# Fitting a nanobody to the helical face of ATP synthase subunit delta

A helical surface that mixes nonpolar side chains with charged ones poses two problems: a partner must cover the oily parts without stranding nearby charges away from water. Here the surface belongs to ATP synthase subunit delta from the Patescibacteria group, and the binder is a 122-residue nanobody. Every structure and outcome below is a computed prediction, not a measurement.

Target sequence: MKITPTQYAETLYELTAEKSKHEIDGVIANFLKILVKSRKMKLAPEVIEKFSEIYNKKNGIAEAEVISREALSNELRNKVSSYVSNKYQAKEVVISNKVDESIKGGIIVKVEDEVMDGSVAKQLTELKNALIK

Starting nanobody: QVQLQESGGGLVQAGGSLRLSCAASGTISRVLAEGWYRQAPGKERELVAGIVGPDGIDYADSVKGRFTISRDNAKNTVYLQMNSLKPEDTAVYYCAVYVLSLDNIITLYEYWGQGTQVTVSS

Modelled complex:
């Protein structure tokens, strides 16, 4: 019987409930010391990554990673934020933009385990082209 | 962001010693953990040694007692002292740094070095 990284992360979330960000820092540090003492240090990155996903979701925060050819304009950032906020019913959307000049066009939006590829922009372009023709 | 530069690899005879260094530069905020990993040909990358906080240190069983991880906070550098080296320690060694952000959103950032070759001849 083996405790999974997700199960560790759920426990860590419970320990952080109703605490300030300053207090959470201390709770995380102590939790990681326990993992080290249990010879489970190699799980620590995954546990913390899963914890952050749980914490942010429970607090109504969605993180969107956006891969684009150029840095996002403010206008496009607002459109992505609105799209993600609506789809995930999030109170707040935090965008992390990575520029990758190798993509041909459009953007790739990743939220949690979902990837919304440039097909949003492509689908809109294909619809527009069909209406013109 | 954080850039990592490994150094100290090379060719050494069995029984010898090497010290690897991982110097971090760039904007360095809260470092949650640091570690040394290695990858031998045809094998998966494995954790060799790690530091969490000031006193949370652990090692893979295969290197315990021979390798020592340490940190120089003034230089933002992590070291791996490798003693009593064996041919099976031959691998590319990578350092990794994990940075936790607690600002608006809790995010774990993961940074890796380019790797340094360690070759131990019999």
């Amino acid at each position: 019987m083996k405790i999974t990284p997700t199960q560790y992360a759920e426990t860590l979330y419970e320990l952080t409930a109703e605490k300030s960000k300053h207090e959470i820092d201390g709770v995380i540090a102590n939790f990681l010391k326990i993992l080290v003492k249990s010879r489970k240090m190699k799980l620590a990155p995954e546990v913390i990554e899963k914890f952050s996903e749980i914490y942010n979701k429970k607090n109504g925060i969605a993180e969107a990673e956006v891969i684009s050819r150029e840095a996002l304009s403010n206008e496009l950032r607002n459109k992505v934020s609105s799209y993600v906020s609506n789809k995930y019913q999030a109170k707040e959307v935090v965008i992390s933009n990575k520029v990758d000049e190798s993509i041909k066009g459009g953007i790739i939006v990743k939220v949690e385990d979902e990837v919304m590829d440039g097909s949003v922009a492509k689908q809109l372009t294909e619809l527009k082209n069909a209406l013109i023709k | 962001q954080v850039q990592l530069q490994e150094s100290g690899g090379g060719l050494v005879q069995a029984g010898g010693s090497l010290r690897l260094s991982c110097a971090a530069s760039g904007t360095i905020s809260r470092v949650l953990a640091e570690g040394w990993y290695r990858q031998a040909p045809g094998k998966e990358r494995e954790l060799v040694a790690g530091i969490v906080g000031p006193d949370g240190i652990d090692y893979a069983d295969s290197v315990k007692g021979r390798f020592t991880i340490s940190r120089d906070n003034a230089k933002n550098t992590v070291y791996l002292q490798m003693n009593s080296l064996k041919p099976e320690d031959t691998a590319v060694y990578y350092c990794a740094v994990y940075v936790l952000s607690l600002d608006n959103i809790i995010t774990l950032y993961e940074y890796w070095g380019q790797g340094t070759q360690v070759t131990v001849s019999s």

Numbering runs sequentially along each chain, not by an antibody scheme. Replaced residues are the binder's, and the residues they contact are the target's. Each round modifies the working design, the best so far.

## CDR2 and the CDR3 loop

Round 1 puts serine in place of Gly50, glutamate in place of Asp58 and isoleucine in place of Leu102. Gly50 grazes Met41, Asp58 lies against Met41 and forms a salt bridge with Arg39, and Leu102 rests on Asp25 with a backbone hydrogen bond to Lys21. Against the starting design, the variant wins on predicted affinity and becomes the working design. The pose shifts: Ser50 brushes Val36, Glu58 trades the salt bridge for Val36 and Lys37, and Ile102 meets Lys21 and His22, keeping its hydrogen bond. The new seating may explain the gain, but no single change can be credited.

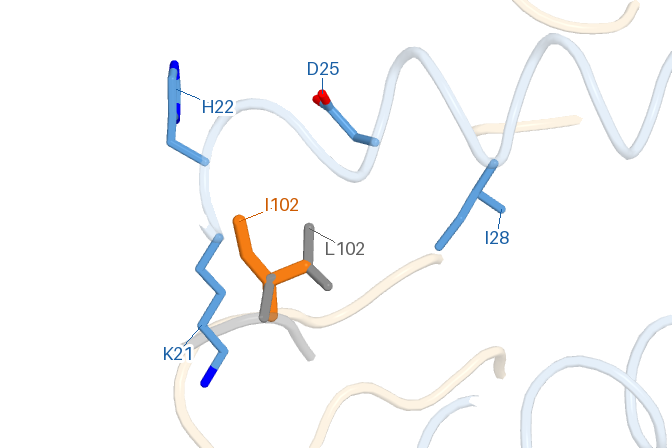
Isoleucine (orange) in place of Leu102 (gray), with the target's Lys21, His22, Asp25 and Ile28 in blue. Only one of the repeated predictions is pictured each time, with dashes for its possible hydrogen bonds; the description keeps to bonds found in a majority of the models.

Round 2 tries leucine in place of Gly56, glutamine in place of Glu58 and leucine in place of Ile106. Gly56 skims Lys33, Glu58 lies on Val36 and Lys37, and Ile106 contacts Lys21, Phe51, Ser52 and Tyr55. With these in place, the binder is predicted to bind far worse. No reliable complex emerges, so contacts cannot explain the loss.

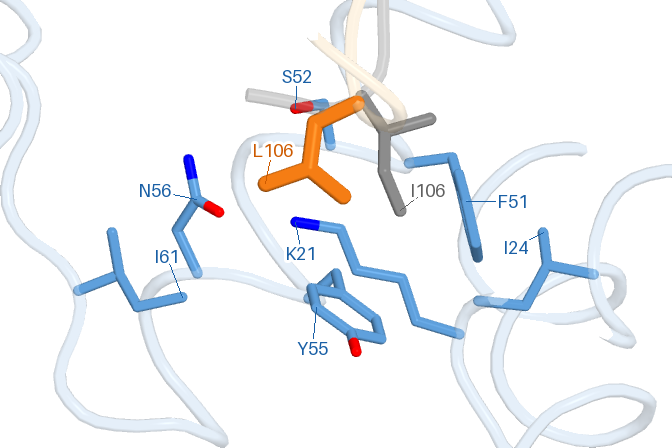
Leucine in place of Ile106, overlaid on the earlier pose near the target's Phe51, Ser52 and Tyr55.

## CDR3 beside the target's Pro45 and Ile48

Round 3 puts isoleucine in place of Leu108, which sits against Ala44 and Ile48. The computed consequence for complex formation is a large loss. The variant has no dependable pose. Since these side chains are isomers, shape probably matters here: isoleucine branches closer to the backbone.

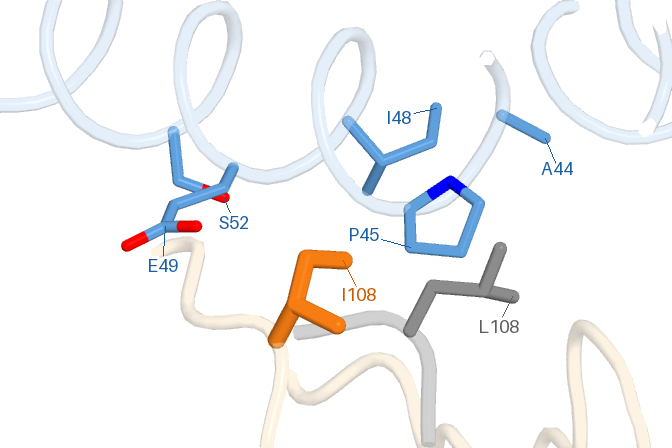
Isoleucine in place of Leu108, near the target's Ala44, Pro45 and Ile48.

Round 4 tests phenylalanine in place of the same Leu108. Once this change is made, the binder is expected to grip far more loosely than the working design. The ring reaches Pro45 and Ile48, but the binder's Ile102 and Asn104 lose their backbone hydrogen bonds to Lys21. Accommodating it may disturb the rest of the loop.

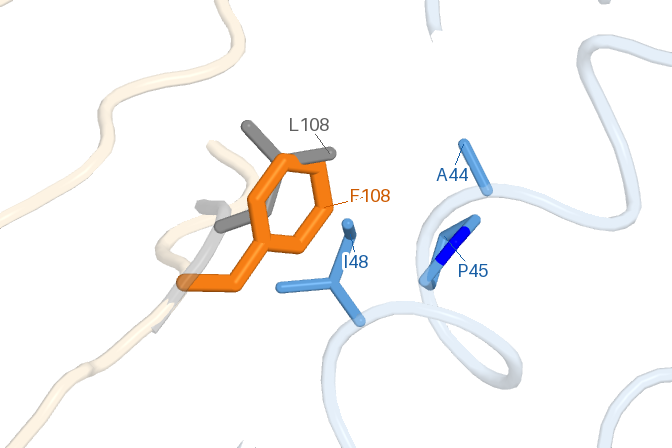
Phenylalanine in place of Leu108, with the target's Ala44, Pro45 and Ile48.

Round 5 offers valine in place of Leu108, against the same nonpolar patch. The change greatly impairs predicted binding and leaves the pose uncertain. Hydrophobicity alone seems insufficient, and leucine stays.

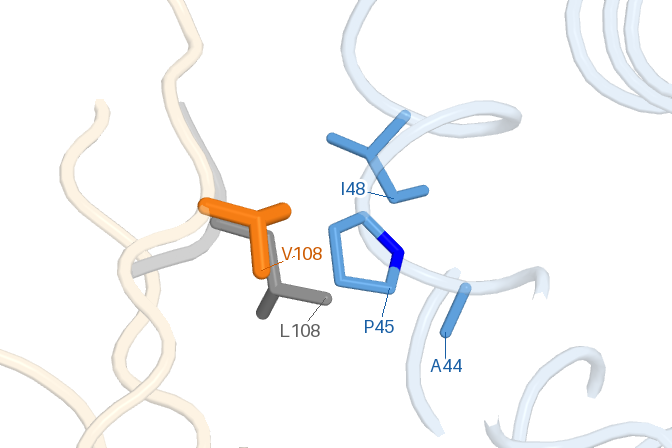
Valine in place of Leu108, overlaid on the earlier pose beside the target's Ala44, Pro45 and Ile48.

Round 6 puts threonine in place of Glu110, which leans on Pro45. Against the working design, this variant wins on predicted affinity and is carried forward. Thr110 lightly touches Pro45 and Ile48, and the pose shifts. The binder's framework residues Tyr37 and Leu47 gain contacts, the former with Pro45 and the latter with Met41 and Lys42, while its Asp55 loses a salt bridge to Lys33. A shorter, uncharged side chain may let the nanobody settle closer to this nonpolar surface.

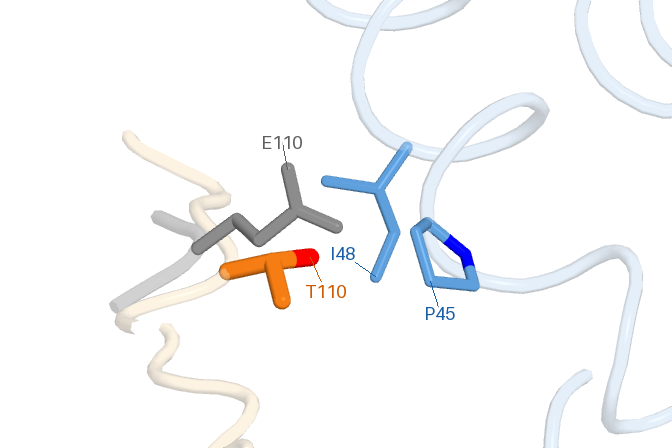
Threonine in place of Glu110 near the target's Pro45 and Ile48, with the old binder overlaid on the new pose.

## CDR3 between the target's helices and strands

Round 7 combines glutamate in place of Ile105, glutamate in place of Leu108 and phenylalanine in place of Tyr109. Ile105 lies on Tyr55 and Ile61. Leu108 now nestles among Ile28, Ile48 and Phe51, its backbone hydrogen-bonded to Ser52, while Tyr109 skims Ile48, Glu63 and Lys98. With these changes, the binder is predicted to bind far worse. No trustworthy pose results, though burying carboxylates against nonpolar groups is a plausible cost.

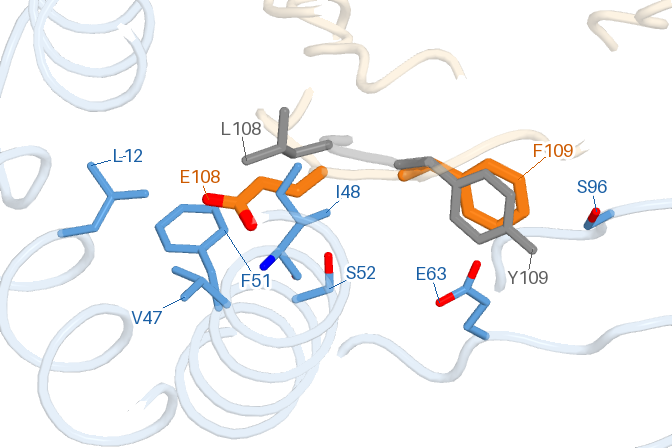
Glutamate in place of Leu108 and phenylalanine in place of Tyr109, overlaid on the earlier pose near the target's Ile48, Phe51 and Glu63.

Round 8 puts arginine in place of the lightly engaged Tyr109. The computed consequence for binding is essentially no difference, and the working design stands. Arg109 forms a salt bridge with Glu63, but such a pair may repay little more than the cost of shedding water.

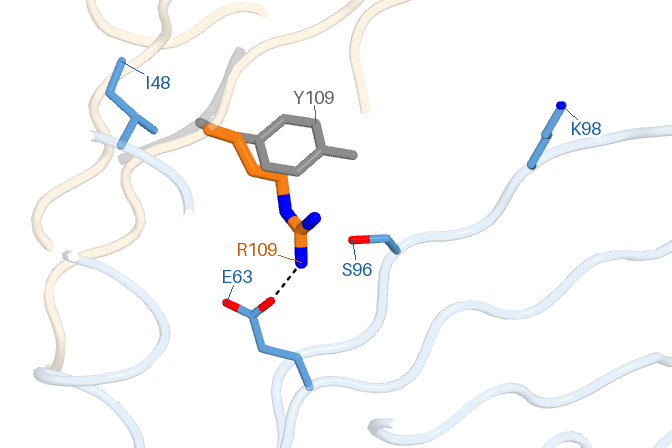
Arginine in place of Tyr109, with the target's Ile48, Glu63 and Lys98.

## The surface around the target's Met41

Round 9 introduces tyrosine in place of Ala33, asparagine in place of Tyr59 and isoleucine in place of Tyr98. Ala33 grazes Leu32 and Met41, Tyr59 makes a backbone hydrogen bond to Arg39, and Tyr98 covers Met41, Ala44, Pro45 and Ile48. So altered, the binder is expected to grip far more loosely. Its placement is unresolved; crowding at position 33 or loss of the broad ring at 98 could be responsible.

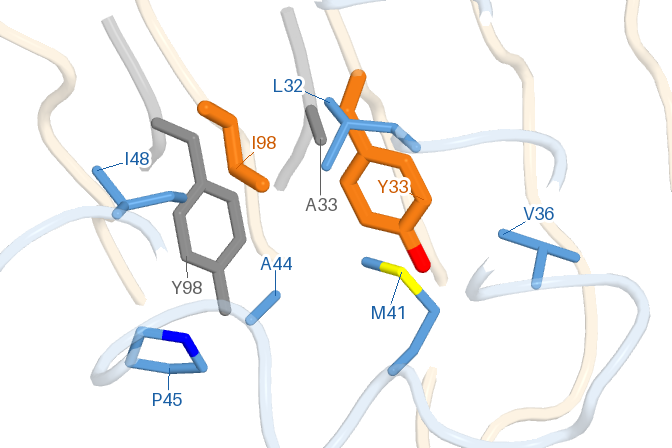
Isoleucine in place of Tyr98 and tyrosine in place of Ala33, near the target's Leu32, Met41, Pro45 and Ile48.

Round 10 uses threonine in place of Val52, isoleucine in place of Thr107 and, again, arginine in place of Tyr109. Val52 touches Leu32, Lys33, Val36 and Met41, Thr107 has no consistent partner, and Tyr109 retains its glancing contacts. The combination improves predicted binding and becomes the working design. Thr52 keeps only Lys33, Ile107 brushes Val94, Arg109 pairs with Glu63, and the binder's Tyr37 gains a hydrogen bond to the backbone of Met41. Since arginine alone made no clear difference, the gain probably involves one or both of the other changes.

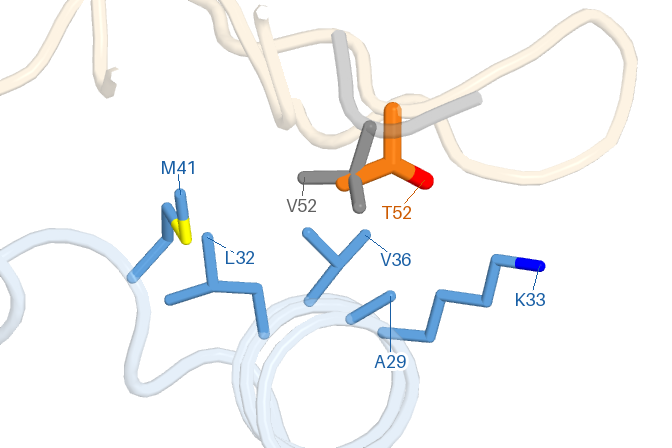
Threonine in place of Val52, with the target's Leu32, Lys33, Val36 and Met41.

## The CDR2 edge and the CDR3 tip

Round 11 puts phenylalanine in place of Ile57, isoleucine in place of Glu58 and methionine in place of Ile102. Ile57 grazes Val36, Glu58 rests on Arg39, and Ile102 meets Lys21, Ile24 and Asp25. Against the working design, the variant loses on predicted affinity. Phe57 finds no lasting contact, Ile58 turns to Val36 and Met41, and Met102 keeps the old partners, adding a backbone hydrogen bond to Lys21. The binder's Tyr37 and Tyr59 lose their hydrogen bonds, which the new packing may not repay.

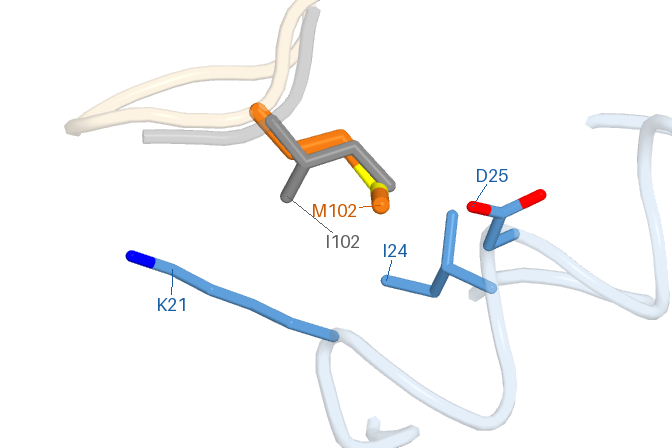
Methionine in place of Ile102, with the target's Lys21, Ile24 and Asp25.

Round 12 tries glutamine in place of Glu58, phenylalanine in place of Ile105 and tryptophan in place of Ile106. Glu58 rests on Arg39, Ile105 on Tyr55, Ile61 and Glu92, and Ile106 on Ile24, Phe51 and Tyr55. With these in place, the binder is predicted to bind far worse. Gln58 adds a hydrogen bond to Met41's backbone, but Phe105 sits on Glu92 and Val94, and Trp106 only skims Glu63 and Val94. Both rings miss Tyr55, suggesting that they fit poorly where the isoleucines lie.

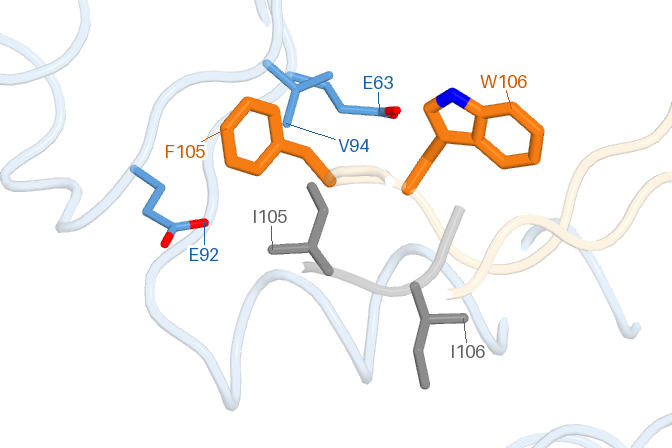
Phenylalanine in place of Ile105 and tryptophan in place of Ile106 near the target's Glu63, Glu92 and Val94, with the old binder overlaid on the new pose.

Round 13 puts valine in place of Ile57, valine in place of Ile106 and tyrosine in place of Leu108. These positions face Val36, the Ile24–Phe51–Tyr55 patch and the Ile28–Ile48–Phe51 patch, respectively. The computed consequence for binding is a large loss. Val57 still grazes Val36, and Tyr108 hydrogen-bonds to Asp25, but Val106 gives up Ile24 and Phe51, and the binder's Ile102 leaves Lys21 and Ile24. New polar bonds apparently cannot offset the disturbed packing.

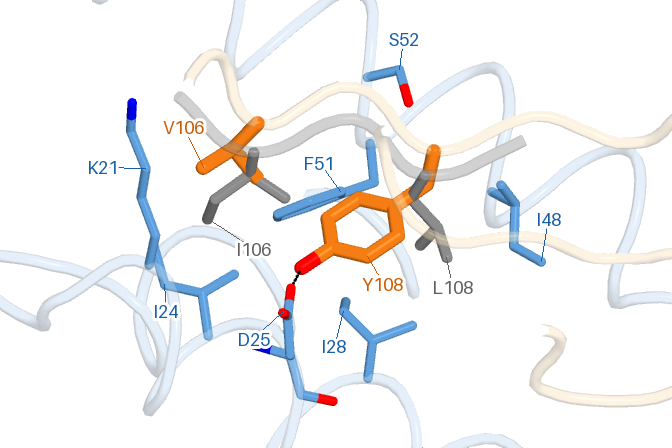
Tyrosine in place of Leu108 and valine in place of Ile106, near the target's Ile24, Asp25, Ile28 and Phe51.

## The charged rim

Round 14 brings tyrosine in place of Arg30, tryptophan in place of Glu58 and lysine in place of Asn104. Arg30, in CDR1, forms a salt bridge with Asp25; Glu58 lies on Arg39; Asn104 brushes Lys21 and Glu92. Once these changes are made, the expected grip is far looser. All three new side chains make only glancing contact, and the binder's Tyr37 and Tyr59 lose their hydrogen bonds. These losses and the missing salt bridge may all contribute.

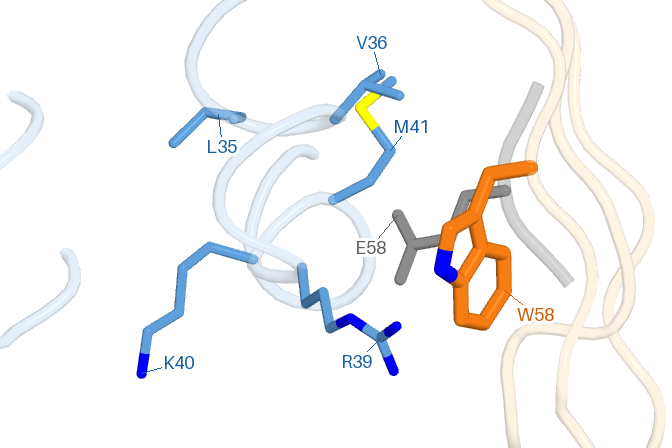
Tryptophan in place of Glu58, with the target's Val36, Arg39 and Met41.

## The nonpolar surface under CDR3

Round 15 tests aspartate in place of Ile105, phenylalanine in place of Leu108 and alanine in place of Thr110. Ile105 touches Tyr55, Ile61 and Glu92, Leu108 sits among Ile28, Ile48 and Phe51, and Thr110 now rests on Pro45. The set impairs predicted binding. Phe108 extends to the target's Leu12 and Leu32, but Asp105 brings negative charge near Glu92, and Ala110 lets go of Pro45. Repulsion and lost packing could outweigh the ring's added reach.

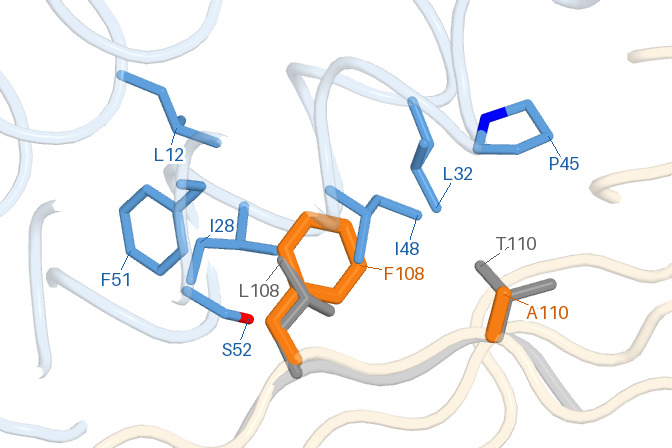
Phenylalanine in place of Leu108 and alanine in place of Thr110, near the target's Leu12, Ile28, Pro45 and Phe51.

Round 16 puts asparagine in place of each of Leu100, Ile102 and Ile105. Leu100 covers Asp25 and Ile28, Ile102 lies along Lys21, Ile24 and Asp25, and Ile105 spans Tyr55, Ile61 and Glu92. Against the working design, the variant loses heavily on predicted affinity. Asn100 hydrogen-bonds to Asp25 and Asn105 to Tyr55 and Glu92, while Asn102 drifts toward Val94. Bonds that water could equally supply are probably a poor exchange for nonpolar burial.

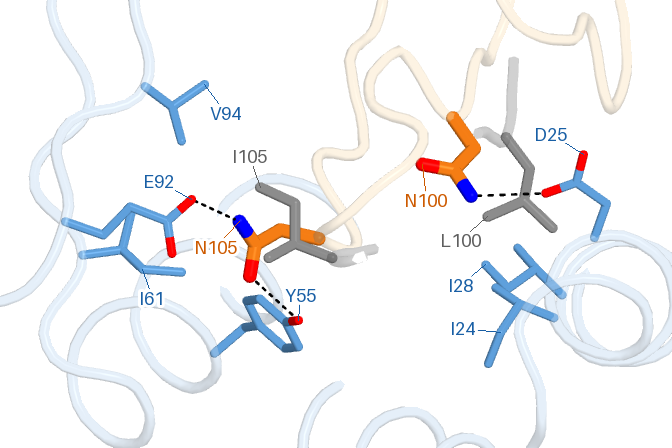
Asparagine in place of Ile105 and Leu100, near the target's Asp25, Ile28, Tyr55 and Glu92.

Round 17 tries arginine in place of Tyr98, the ring over Met41, Ala44, Pro45 and Ile48. With this change, the binder is predicted to bind far worse. It adopts a different pose, with Arg98 in a salt bridge to Glu49. The ion pair seems no substitute for broad coverage of the nonpolar patch.

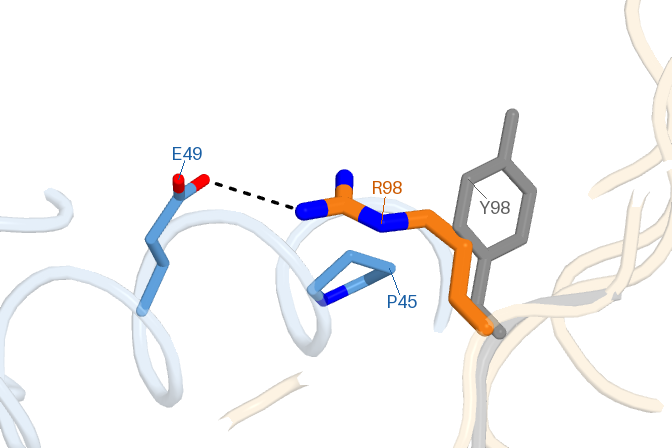
Arginine in place of Tyr98 near the target's Pro45 and Glu49, with the old binder overlaid on the new pose.

Round 18 puts lysine in place of Ser50, glutamate in place of Asp103 and valine in place of Ile106. Ser50 now abuts Met41, Asp103 makes a backbone hydrogen bond to Lys21, and Ile106 covers Ile24, Phe51 and Tyr55. The computed consequence for complex formation is a large loss. With no credible pose, the contacts offer no explanation.

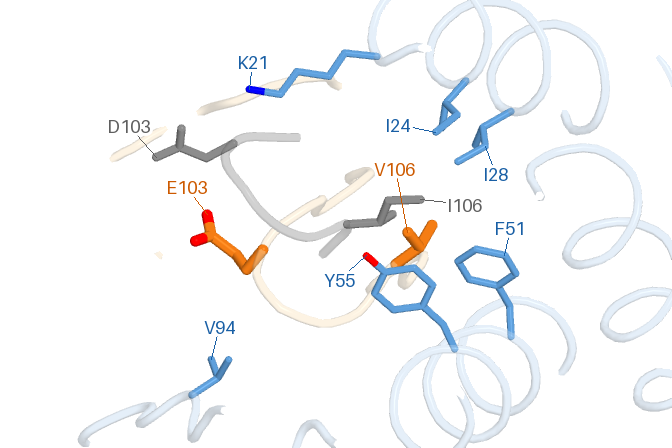
Valine in place of Ile106 and glutamate in place of Asp103, overlaid on the earlier pose near the target's Lys21, Ile24, Phe51 and Tyr55.

## What the target asks of a binder

The best design is that of round 10, carrying Ser50, Thr52, Glu58, Ile102, Ile107, Arg109 and Thr110. It is predicted to bind far better than the start, with a confidently modelled interface.

Final nanobody: QVQLQESGGGLVQAGGSLRLSCAASGTISRVLAEGWYRQAPGKERELVASITGPDGIEYADSVKGRFTISRDNAKNTVYLQMNSLKPEDTAVYYCAVYVLSIDNIIILRTYWGQGTQVTVSS

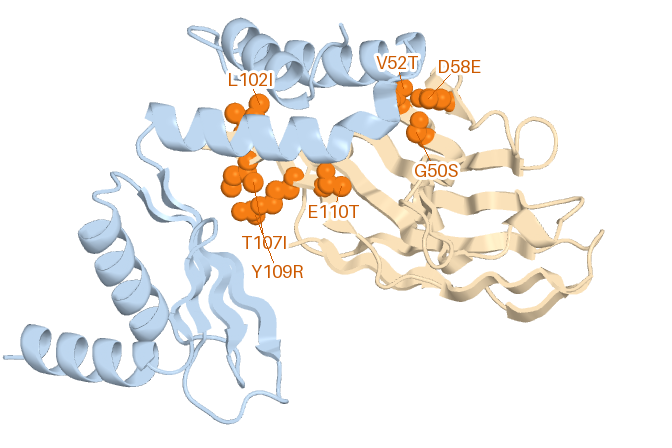
The final complex, with the target pale blue, the binder pale orange and the side chains that differ from the start as orange spheres.

The predictions favor closely fitted nonpolar side chains in CDR3. The clearest preferences, tested by single changes, are leucine at 108, which ends up among the target's Ile28, Ile48 and Phe51; tyrosine over arginine at 98, covering Met41, Ala44, Pro45 and Ile48; and threonine over glutamate at 110, beside Pro45. Combined changes also support keeping the binder's Leu100, Ile102, Ile105 and Ile106, which cover the surface from Ile24 and Ile28 to Tyr55 and Ile61.

Around this core, the favored design pairs the binder's Arg30 with Asp25 and its Asp61 with Arg39, keeps small residues at 50 and 52, and retains the hydrogen bonds from its Tyr37 to Met41 and its Tyr59 to Arg39. The predictions discourage charges or amides in the nonpolar core, bulky rings at 105, 106 and 108, and any new salt bridge or hydrogen bond bought at the expense of packing.